Mutating a minibinder against an HNH nuclease domain protein

The target, an HNH nuclease domain-containing protein from Actinomycetota, posed a problem of mixed chemistry. Its site sets nonpolar proline, leucine and phenylalanine side chains among histidines, serines and charged residues, across both helices and loops. A binder has to cover nonpolar surface while giving partners to any polar groups it takes out of water.

Target sequence: MEATQRATPADAPATVVEFARSYNERIVRQRHHQPLFRSAVIHAYERKCAVCRLPFTELLDAAHIKSDAEGGPAKVANGLALCKIHHGAFDANIIGISPDYVVQVRHSVLETFDGPTLQHAIKEMHGERLRQIPQSRSEKPDRDLLAERFETFRQAS

Starting minibinder, 70 residues: MRIRLDEDGRITDEQLEEFIEQALDFVDKNGDFISEEQEEEFHALKDALIESDDPEEVVRKILEFFERLQ

Co-folded model of the target and the binder:
């Protein structure tokens, strides 16, 4: 059944009327919408870290798989919701994520012995699949972008 | 939700952030009535909103998408 809706203020989201009246004569500006990327990525991961499922958005970042500087697309599929520890580890190539969604830990880090954060948050993730990924097909991490980024991780290992 | 345009006819960054959160919430609440094809259309619009230098046009397209669901 096709739902036909007349675009009136009473039946539409409250913003439609005001937006429509002023839209035609806008001035185009360049914007960088990193907060939008964050909102979309965190939502796609159900507000949980992809690696450990930490569920506190104050401790989550929206990481790029391929950076803007390298031409990474501004799409959710180029994003990972990562807690502060895993975000830092990912950027520093302490961990990598394979195109099959498997976490790998840098070899030298696996040989390091230290306290509970290294052991449980990093080393024990080695060989484990991501614990949280988006359910929607188009939002899942892009496997080709992961493959490219994972090669960087392998070369740094 | 009301979008207040600035003096240049633009949506503020704060309003745009609020808009995307509400759009995501609307899709979550209406997921049972959204086909896989419609869901993918929405995700494409969401990505377009993130990337666009003209977010006001993409907001309009998202609102038209919601109108087609009702």
């Amino acid at each position: 059944m096709e739902a036909t809706q007349r675009a009136t203020p009473a039946d539409a989201p409250a913003t439609v009327v005001e937006f429509a009246r002023s839209y035609n004569e806008r001035i185009v500006r360049q914007r960088h919408h990193q907060p939008l990327f964050r909102s979309a990525v965190i939502h796609a991961y159900e507000r949980k870290c992809a690696v450990c499922r930490l569920p506190f958005t104050e401790l989550l970042d929206a990481a790029h798989i391929k950076s803007d500087a390298e031409g990474g697309p501004a799409k959710v599929a180029n994003g990972l919701a990562l807690c502060k520890i895993h975000h830092g580890a990912f950027d520093a190539n302490i961990i990598g994520i394979s195109p099959d969604y498997v976490v790998q830990v840098r070899h030298s880090v696996l040989e390091t012995f230290d306290g509970p954060t290294l052991q449980h948050a990093i080393k024990e993730m080695h060989g484990e699949r991501l614990r949280q990924i988006p359910q929607s097909r188009s939002e899942k991490p892009d496997r080709d972008l992961l493959a490219e980024r994972f090669e960087t991780f392998r070369q740094a290992s | 939700m009301r979008i207040r345009l600035d003096e240049d006819g633009r949506i503020t960054d704060e309003q745009l952030e609020e808009f995307i959160e509400q759009a995501l919430d609307f899709v979550d609440k209406n997921g049972d009535f959204i086909s896989e094809e419609q869901e993918e259309e929405f995700h494409a619009l969401k990505d377009a909103l993130i990337e666009s230098d003209d977010p006001e046009e993409v907001v309009r397209k998202i609102l038209e998408f919601f109108e087609r669901l009702q």

Every structure and binding outcome here came from prediction, and none was measured. Each design was made from, and compared with, the best one so far, called the template. Mutations always refer to the binder.

Design 1. The short version for R4→P + E17→Q: likely better binding. On binder helix 1, Q17 kept the glutamate's contact with target P35 and added a hydrogen bond to target S39, perhaps because an amide can donate as well as accept. Loop position 4 had no lasting target contact before or after. The pose shifted, bringing binder L24 against target S39 and binder D53 into a salt bridge with target R29. The mutations were not tested separately, and both entered the template.

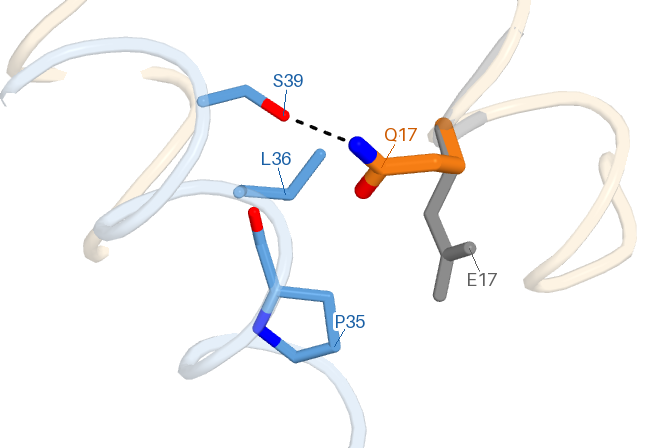
E17→Q beside target P35, L36 and S39, with the old side chain gray, the new one orange and target residues blue. Throughout, dashed lines are the polar contacts of just the one model drawn; the text follows the consensus of the predictions, so the two can differ.

Design 2. Flagging E40→D + E51→P: probably far looser than the template. The model could not place this binder with confidence. On helix 2, E40 had hydrogen-bonded to target S136 and S138, while E51 had only grazed target H33, A74 and K75. Aspartate may be too short to reach the serines, and proline may distort the end of the helix.

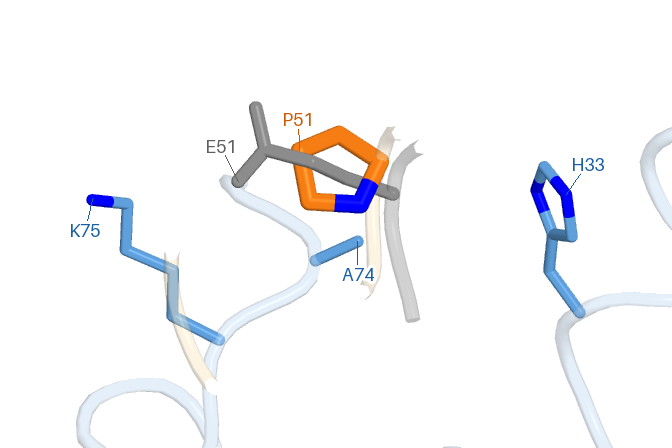
E51→P near target H33, A74 and K75.

Design 3. The L24→Q + E51→L variant's predicted affinity for the target fell sharply. No reliable binding arrangement emerged. L24 on helix 1 had rested against target S39 and H43, and a polar amide may cover the histidine ring less well than leucine. E51 had little contact to lose, though its replacement could also have contributed.

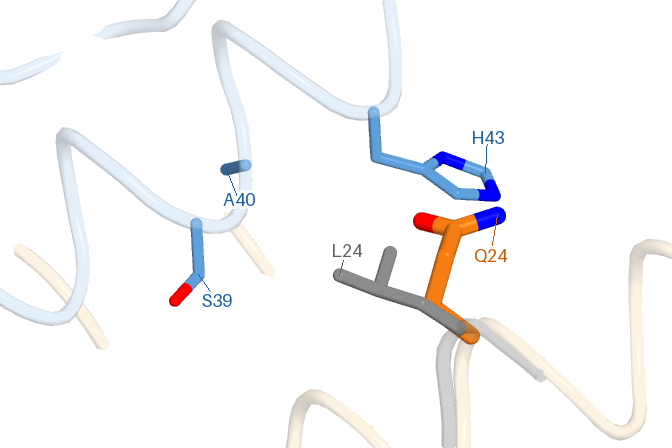
L24→Q near target S39, A40 and H43.

Design 4. According to the prediction, Q17→T + L24→N + D28→Y made the binder much worse at holding the target. T17 lost the hydrogen bond to target S39. N24 still lay against target H43, but Y28 gave up the aspartate's hydrogen bond and packing there. In the shifted pose, binder D25 bonded to that histidine instead, and binder I20 left target L36. Together, the mutations seem to have unseated helix 1.

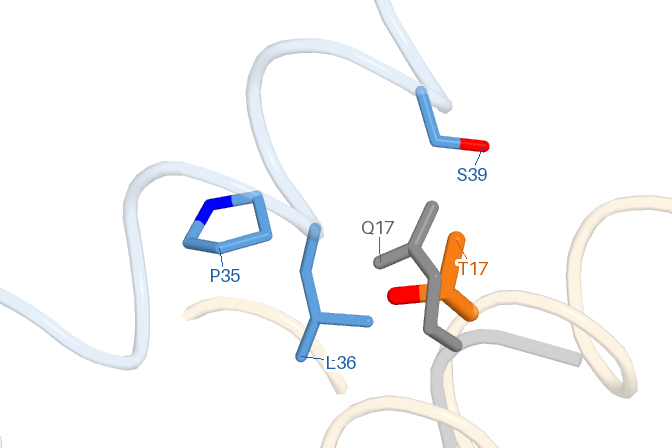
Q17→T beside target P35, L36 and S39.

Design 5. I20→K + E40→W left a much weaker binder in the prediction. Its position on the target was uncertain. Lysine put a charge where I20 had met the nonpolar target L36, and tryptophan put a bulky ring where E40 had accepted hydrogen bonds from target S136 and S138. Either mismatch might have been enough.

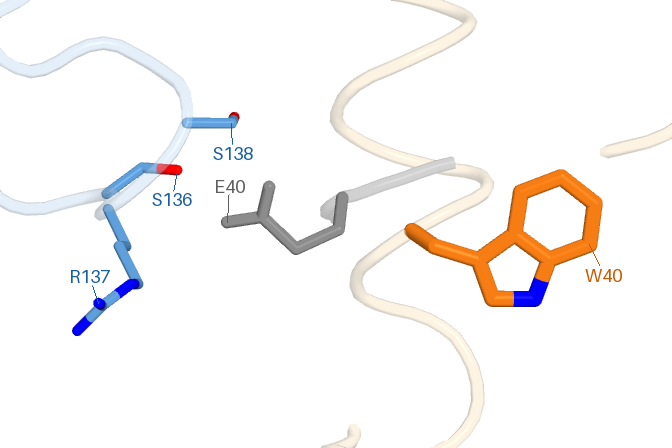
E40→W near target S136, R137 and S138.

Design 6. The short version for E21→Q + L24→T + I50→Y: likely much worse binding. No dependable complex was modelled. I50 on helix 2 had nestled among target L36, F37 and A74, with a backbone hydrogen bond to target H33, and tyrosine may be too large for that space. The other mutations altered E21, which had hydrogen-bonded to target S39, and shortened the side chain covering target H43.

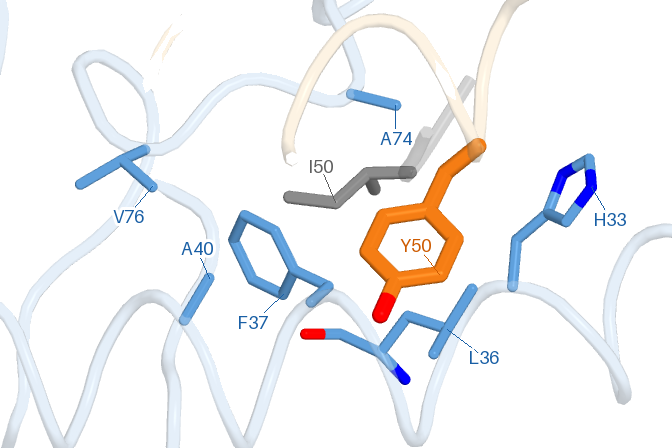
I50→Y among target H33, L36, F37 and A74.

Design 7. Flagging I20→P + L24→Q + I50→M: probably far looser than the template. The prediction settled on no trustworthy placement. All three original side chains had supplied nonpolar packing, against target residues including L36, F37 and H43. Proline in the middle of helix 1 was a plausible culprit because it interrupts backbone hydrogen bonding, so this design said little about methionine at 50.

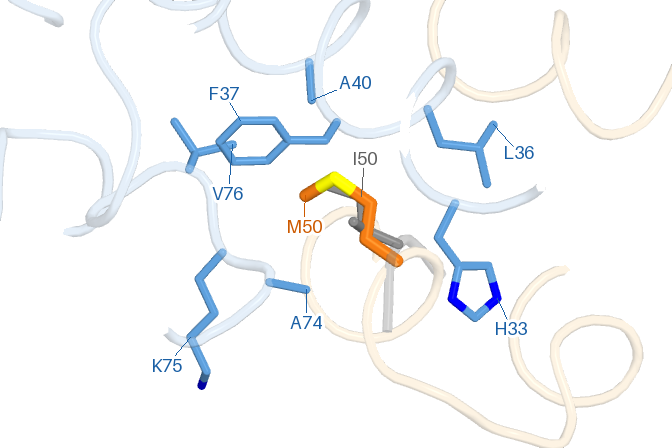
I50→M among target H33, L36, F37 and A74.

Design 8. The I20→T + L24→A variant's computed affinity dropped steeply. T20 only brushed target L36, where isoleucine had packed, while A24 still reached target H43. The binder shifted, its Q17 lost the bond to target S39, and its D28 let go of target H43. A new hydrogen bond from binder D25 to that histidine did not compensate. Helix 1 may need larger nonpolar side chains to keep its polar groups aligned.

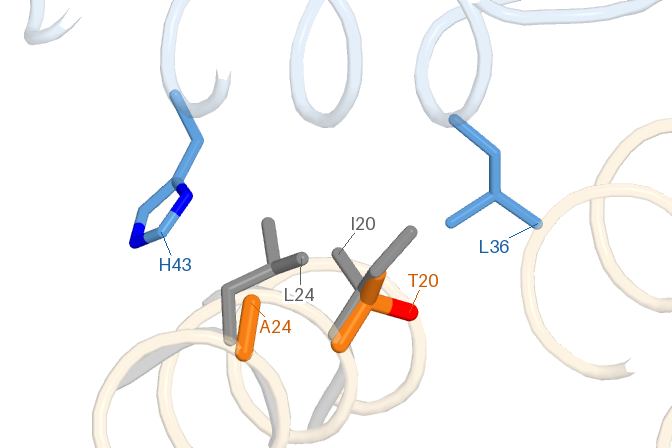
L24→A and I20→T with target L36 and H43.

Design 9. According to the prediction, E40→A + D47→K made the binder far worse at holding the target. The bound arrangement was unresolved. Alanine cannot make the side-chain hydrogen bonds that E40 had made to target S136 and S138. D47 on helix 2 had lain against target K75 and bonded to the backbone of target V76, so lysine there would probably lose that bond and face a like charge.

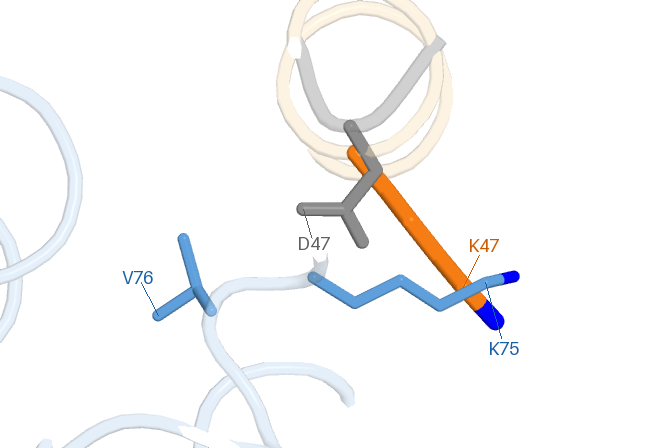
D47→K near target K75 and V76.

Design 10. E21→D + E51→V left a binder expected to be much weaker. Yet D21 kept the hydrogen bond to target S39. V51, at the end of helix 2, made more contact than the glutamate had, meeting target A74 and forming a backbone hydrogen bond to target H33. The contacts did not explain the loss.

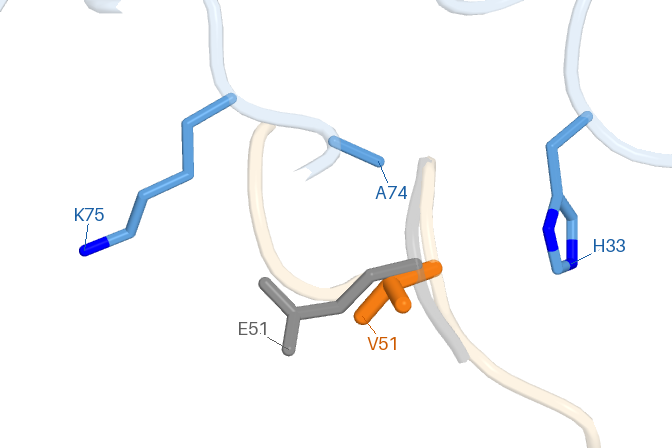
E51→V beside target H33, A74 and K75.

Design 11. The short version for K46→R + D47→E: likely much worse binding. On helix 2, R46 kept the lysine's packing with target A40 and salt bridge to target E139, and also reached target V76. E47 stayed against target K75 but lost the bond to the V76 backbone. Despite gains elsewhere, binder E40 lost target S136, binder I50 lost target A74, and binder S52 lost target H33. The longer acid at 47 may have spoiled a close fit, though it was not tested alone.

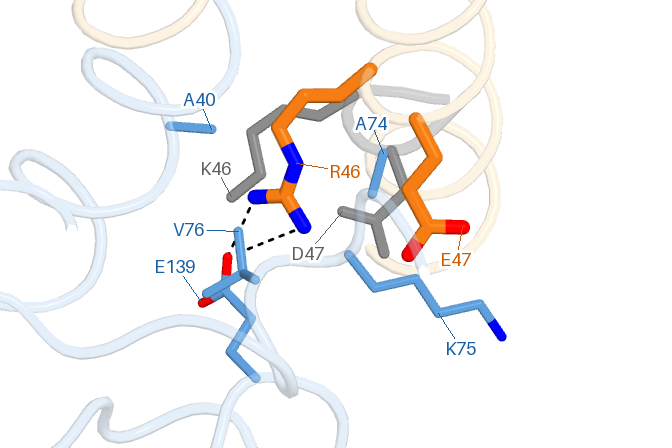
K46→R and D47→E with target A40, K75, V76 and E139.

Design 12. Flagging E21→Y + E40→Q + I50→Y: probably far looser than the template. The modelled complex was too uncertain to read. Two glutamates that had bonded to target serines were replaced, E21 at S39 and E40 at S136 and S138. As in design 6, tyrosine at 50 may have crowded target L36, F37 and A74, but again it came with other mutations.

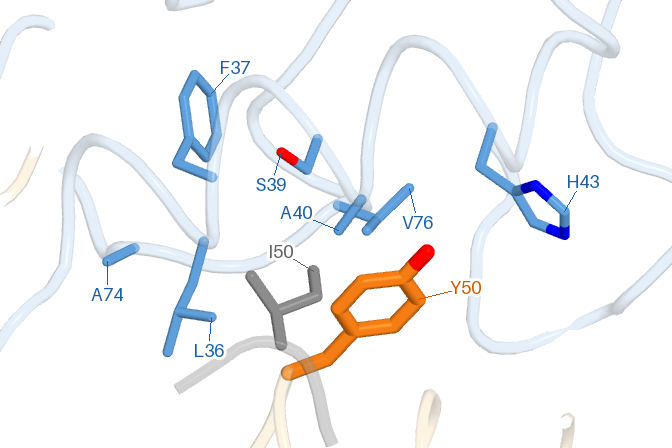
I50→Y with target L36, F37, A74 and V76.

Design 13. The R10→Y + D28→N + D47→H variant's predicted affinity decreased greatly. No convincing docking was found. Loop residue R10 had held no regular contact in the template, so suspicion fell on the aspartates. D28 had bonded to target H43 and D47 to the backbone of target V76, and both sites may prefer a compact, charged acceptor.

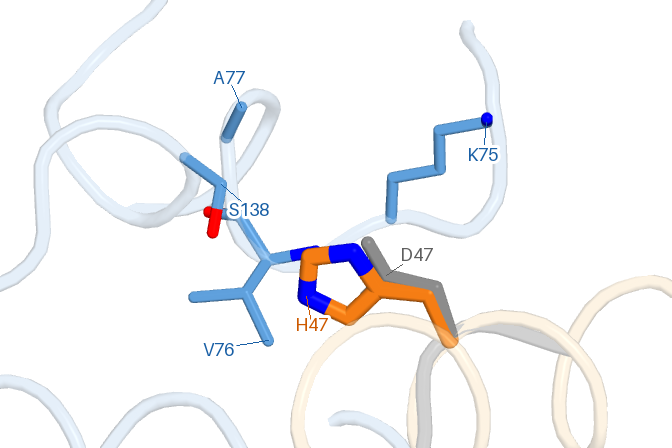
D47→H near target K75, V76, A77 and S138.

Design 14. According to the prediction, I20→L + K46→R + E51→A made the binder better at holding the target. L20 preserved the nonpolar contact with target L36. R46 retained target A40 and the salt bridge to target E139, and added packing against target V76 and E139, plausibly through its longer reach and flat guanidinium group. A51, like the glutamate, only skimmed the target. As the pose shifted, binder H43 gained a hydrogen bond to target S138 and binder L24 left target S39. The credit could not be divided, and all three mutations entered the template.

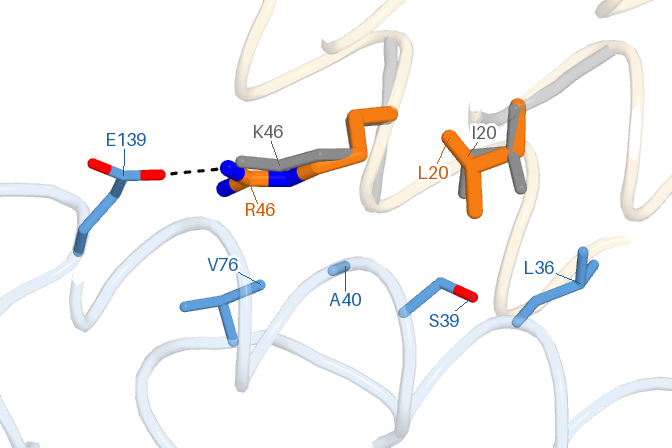
K46→R and I20→L with target L36, A40, V76 and E139.

Design 15. I11→L + D53→S left a weaker binder in the prediction. Neither residue at loop position 11 engaged the target consistently, and loop position 53 traded a glancing contact with target H33 for one with target R29. The pose moved and binder L16 came off target L36, so the cost may have been indirect.

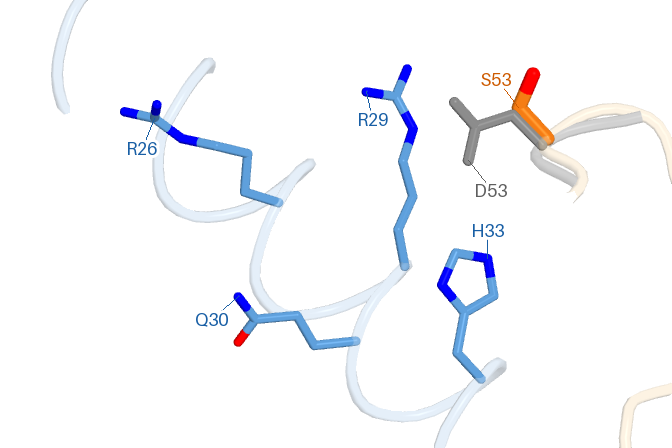
D53→S near target R26, R29, Q30 and H33.

Design 16. The short version for R2→D + L16→M + D53→E: likely much worse binding. L16 on helix 1 had packed against target H32 and L36. M16 kept L36 but exchanged H32 for target F19, Y23 and R31. Loop positions 2 and 53 made little or no contact either way. The shifted binder gained other contacts but lost the hydrogen bonds from its D28 to target H43 and from its own H43 to target E139, which may have mattered more.

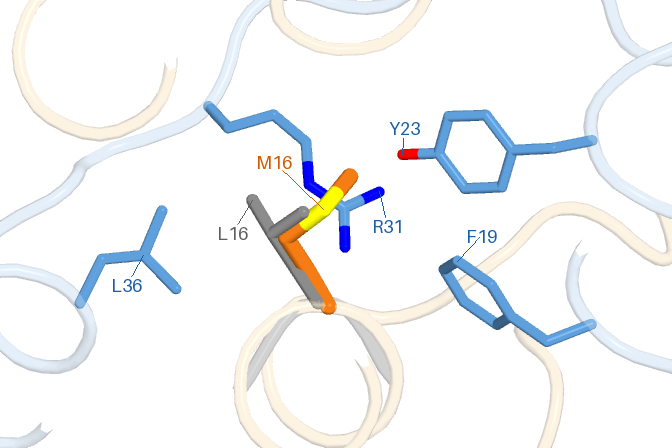
L16→M with target F19, Y23, R31 and L36.

Design 17. Flagging D8→Y + R46→K: probably looser than the template. Lysine kept target A40 and the salt bridge to target E139, but lost arginine's packing against target V76 and E139. The pose shifted, and binder H43 lost its bonds to target S136 and S138. Loop position 8 had no stable contact in either form, so the result suggested a preference for arginine at 46 without isolating it.

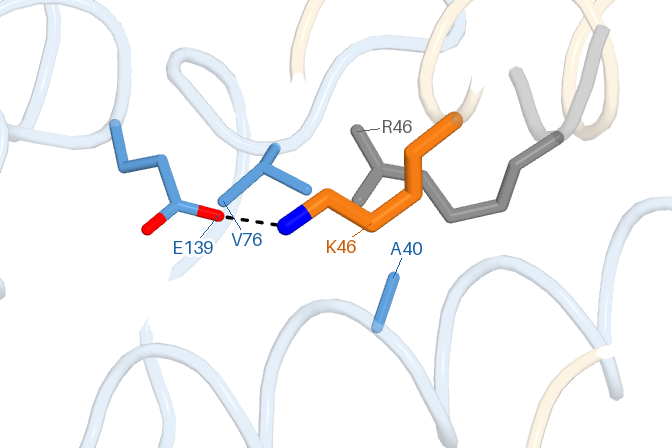
R46→K beside target A40, V76 and E139.

Design 18. The E21→L + D28→T + I50→T variant's modelled affinity fell a long way. L21 could not keep the hydrogen bond to target S39, and T28 scarcely reached target H43. T50 still met target L36 and F37 and now bonded to the backbone of target A74, but no longer packed against A74 or bonded to target H33. In the shifted pose, binder E40 and H43 also lost bonds to target S136 and E139, respectively. The damage appeared to be spread over both helices.

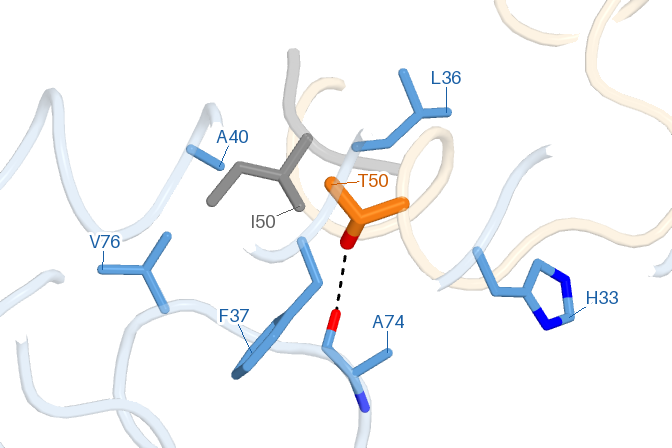
I50→T among target H33, L36, F37 and A74.

Design 14 was the best overall, with far better predicted binding than the start and a confidently modelled interface. It carried R4→P + E17→Q + I20→L + K46→R + E51→A.

Final sequence: MRIPLDEDGRITDEQLQEFLEQALDFVDKNGDFISEEQEEEFHALRDALIASDDPEEVVRKILEFFERLQ

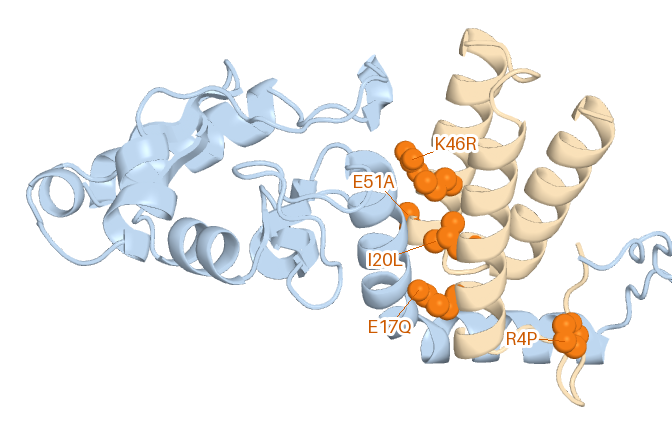
The whole final complex, with the target pale blue, the binder pale orange and side chains that differ from the start as orange spheres.

The predictions favored two binder helices with nonpolar contacts flanked by hydrogen bonds, although each preference was inferred from mutations made in groups. Aliphatic binder residues L16, L20 and I50 gathered around target L36, with I50 also meeting target F37 and A74. Along helix 1, the favored side chains were Q17 and E21 to bond with target S39, L24 to cover target H43, and D28 to bond with that histidine. On helix 2, they were E40 and H43 for target S136 and S138, a long, positive R46 for target V76 and E139, and a short, acidic D47 for the backbone of target V76.

The predictions disfavored designs with proline in these helices, polar or small residues at binder positions 20 and 24, or replacements for D28, E40, D47 or I50. Even conservative exchanges between aspartate and glutamate appeared in designs with large predicted losses, suggesting that this target wants the reach of a side chain matched as carefully as its charge.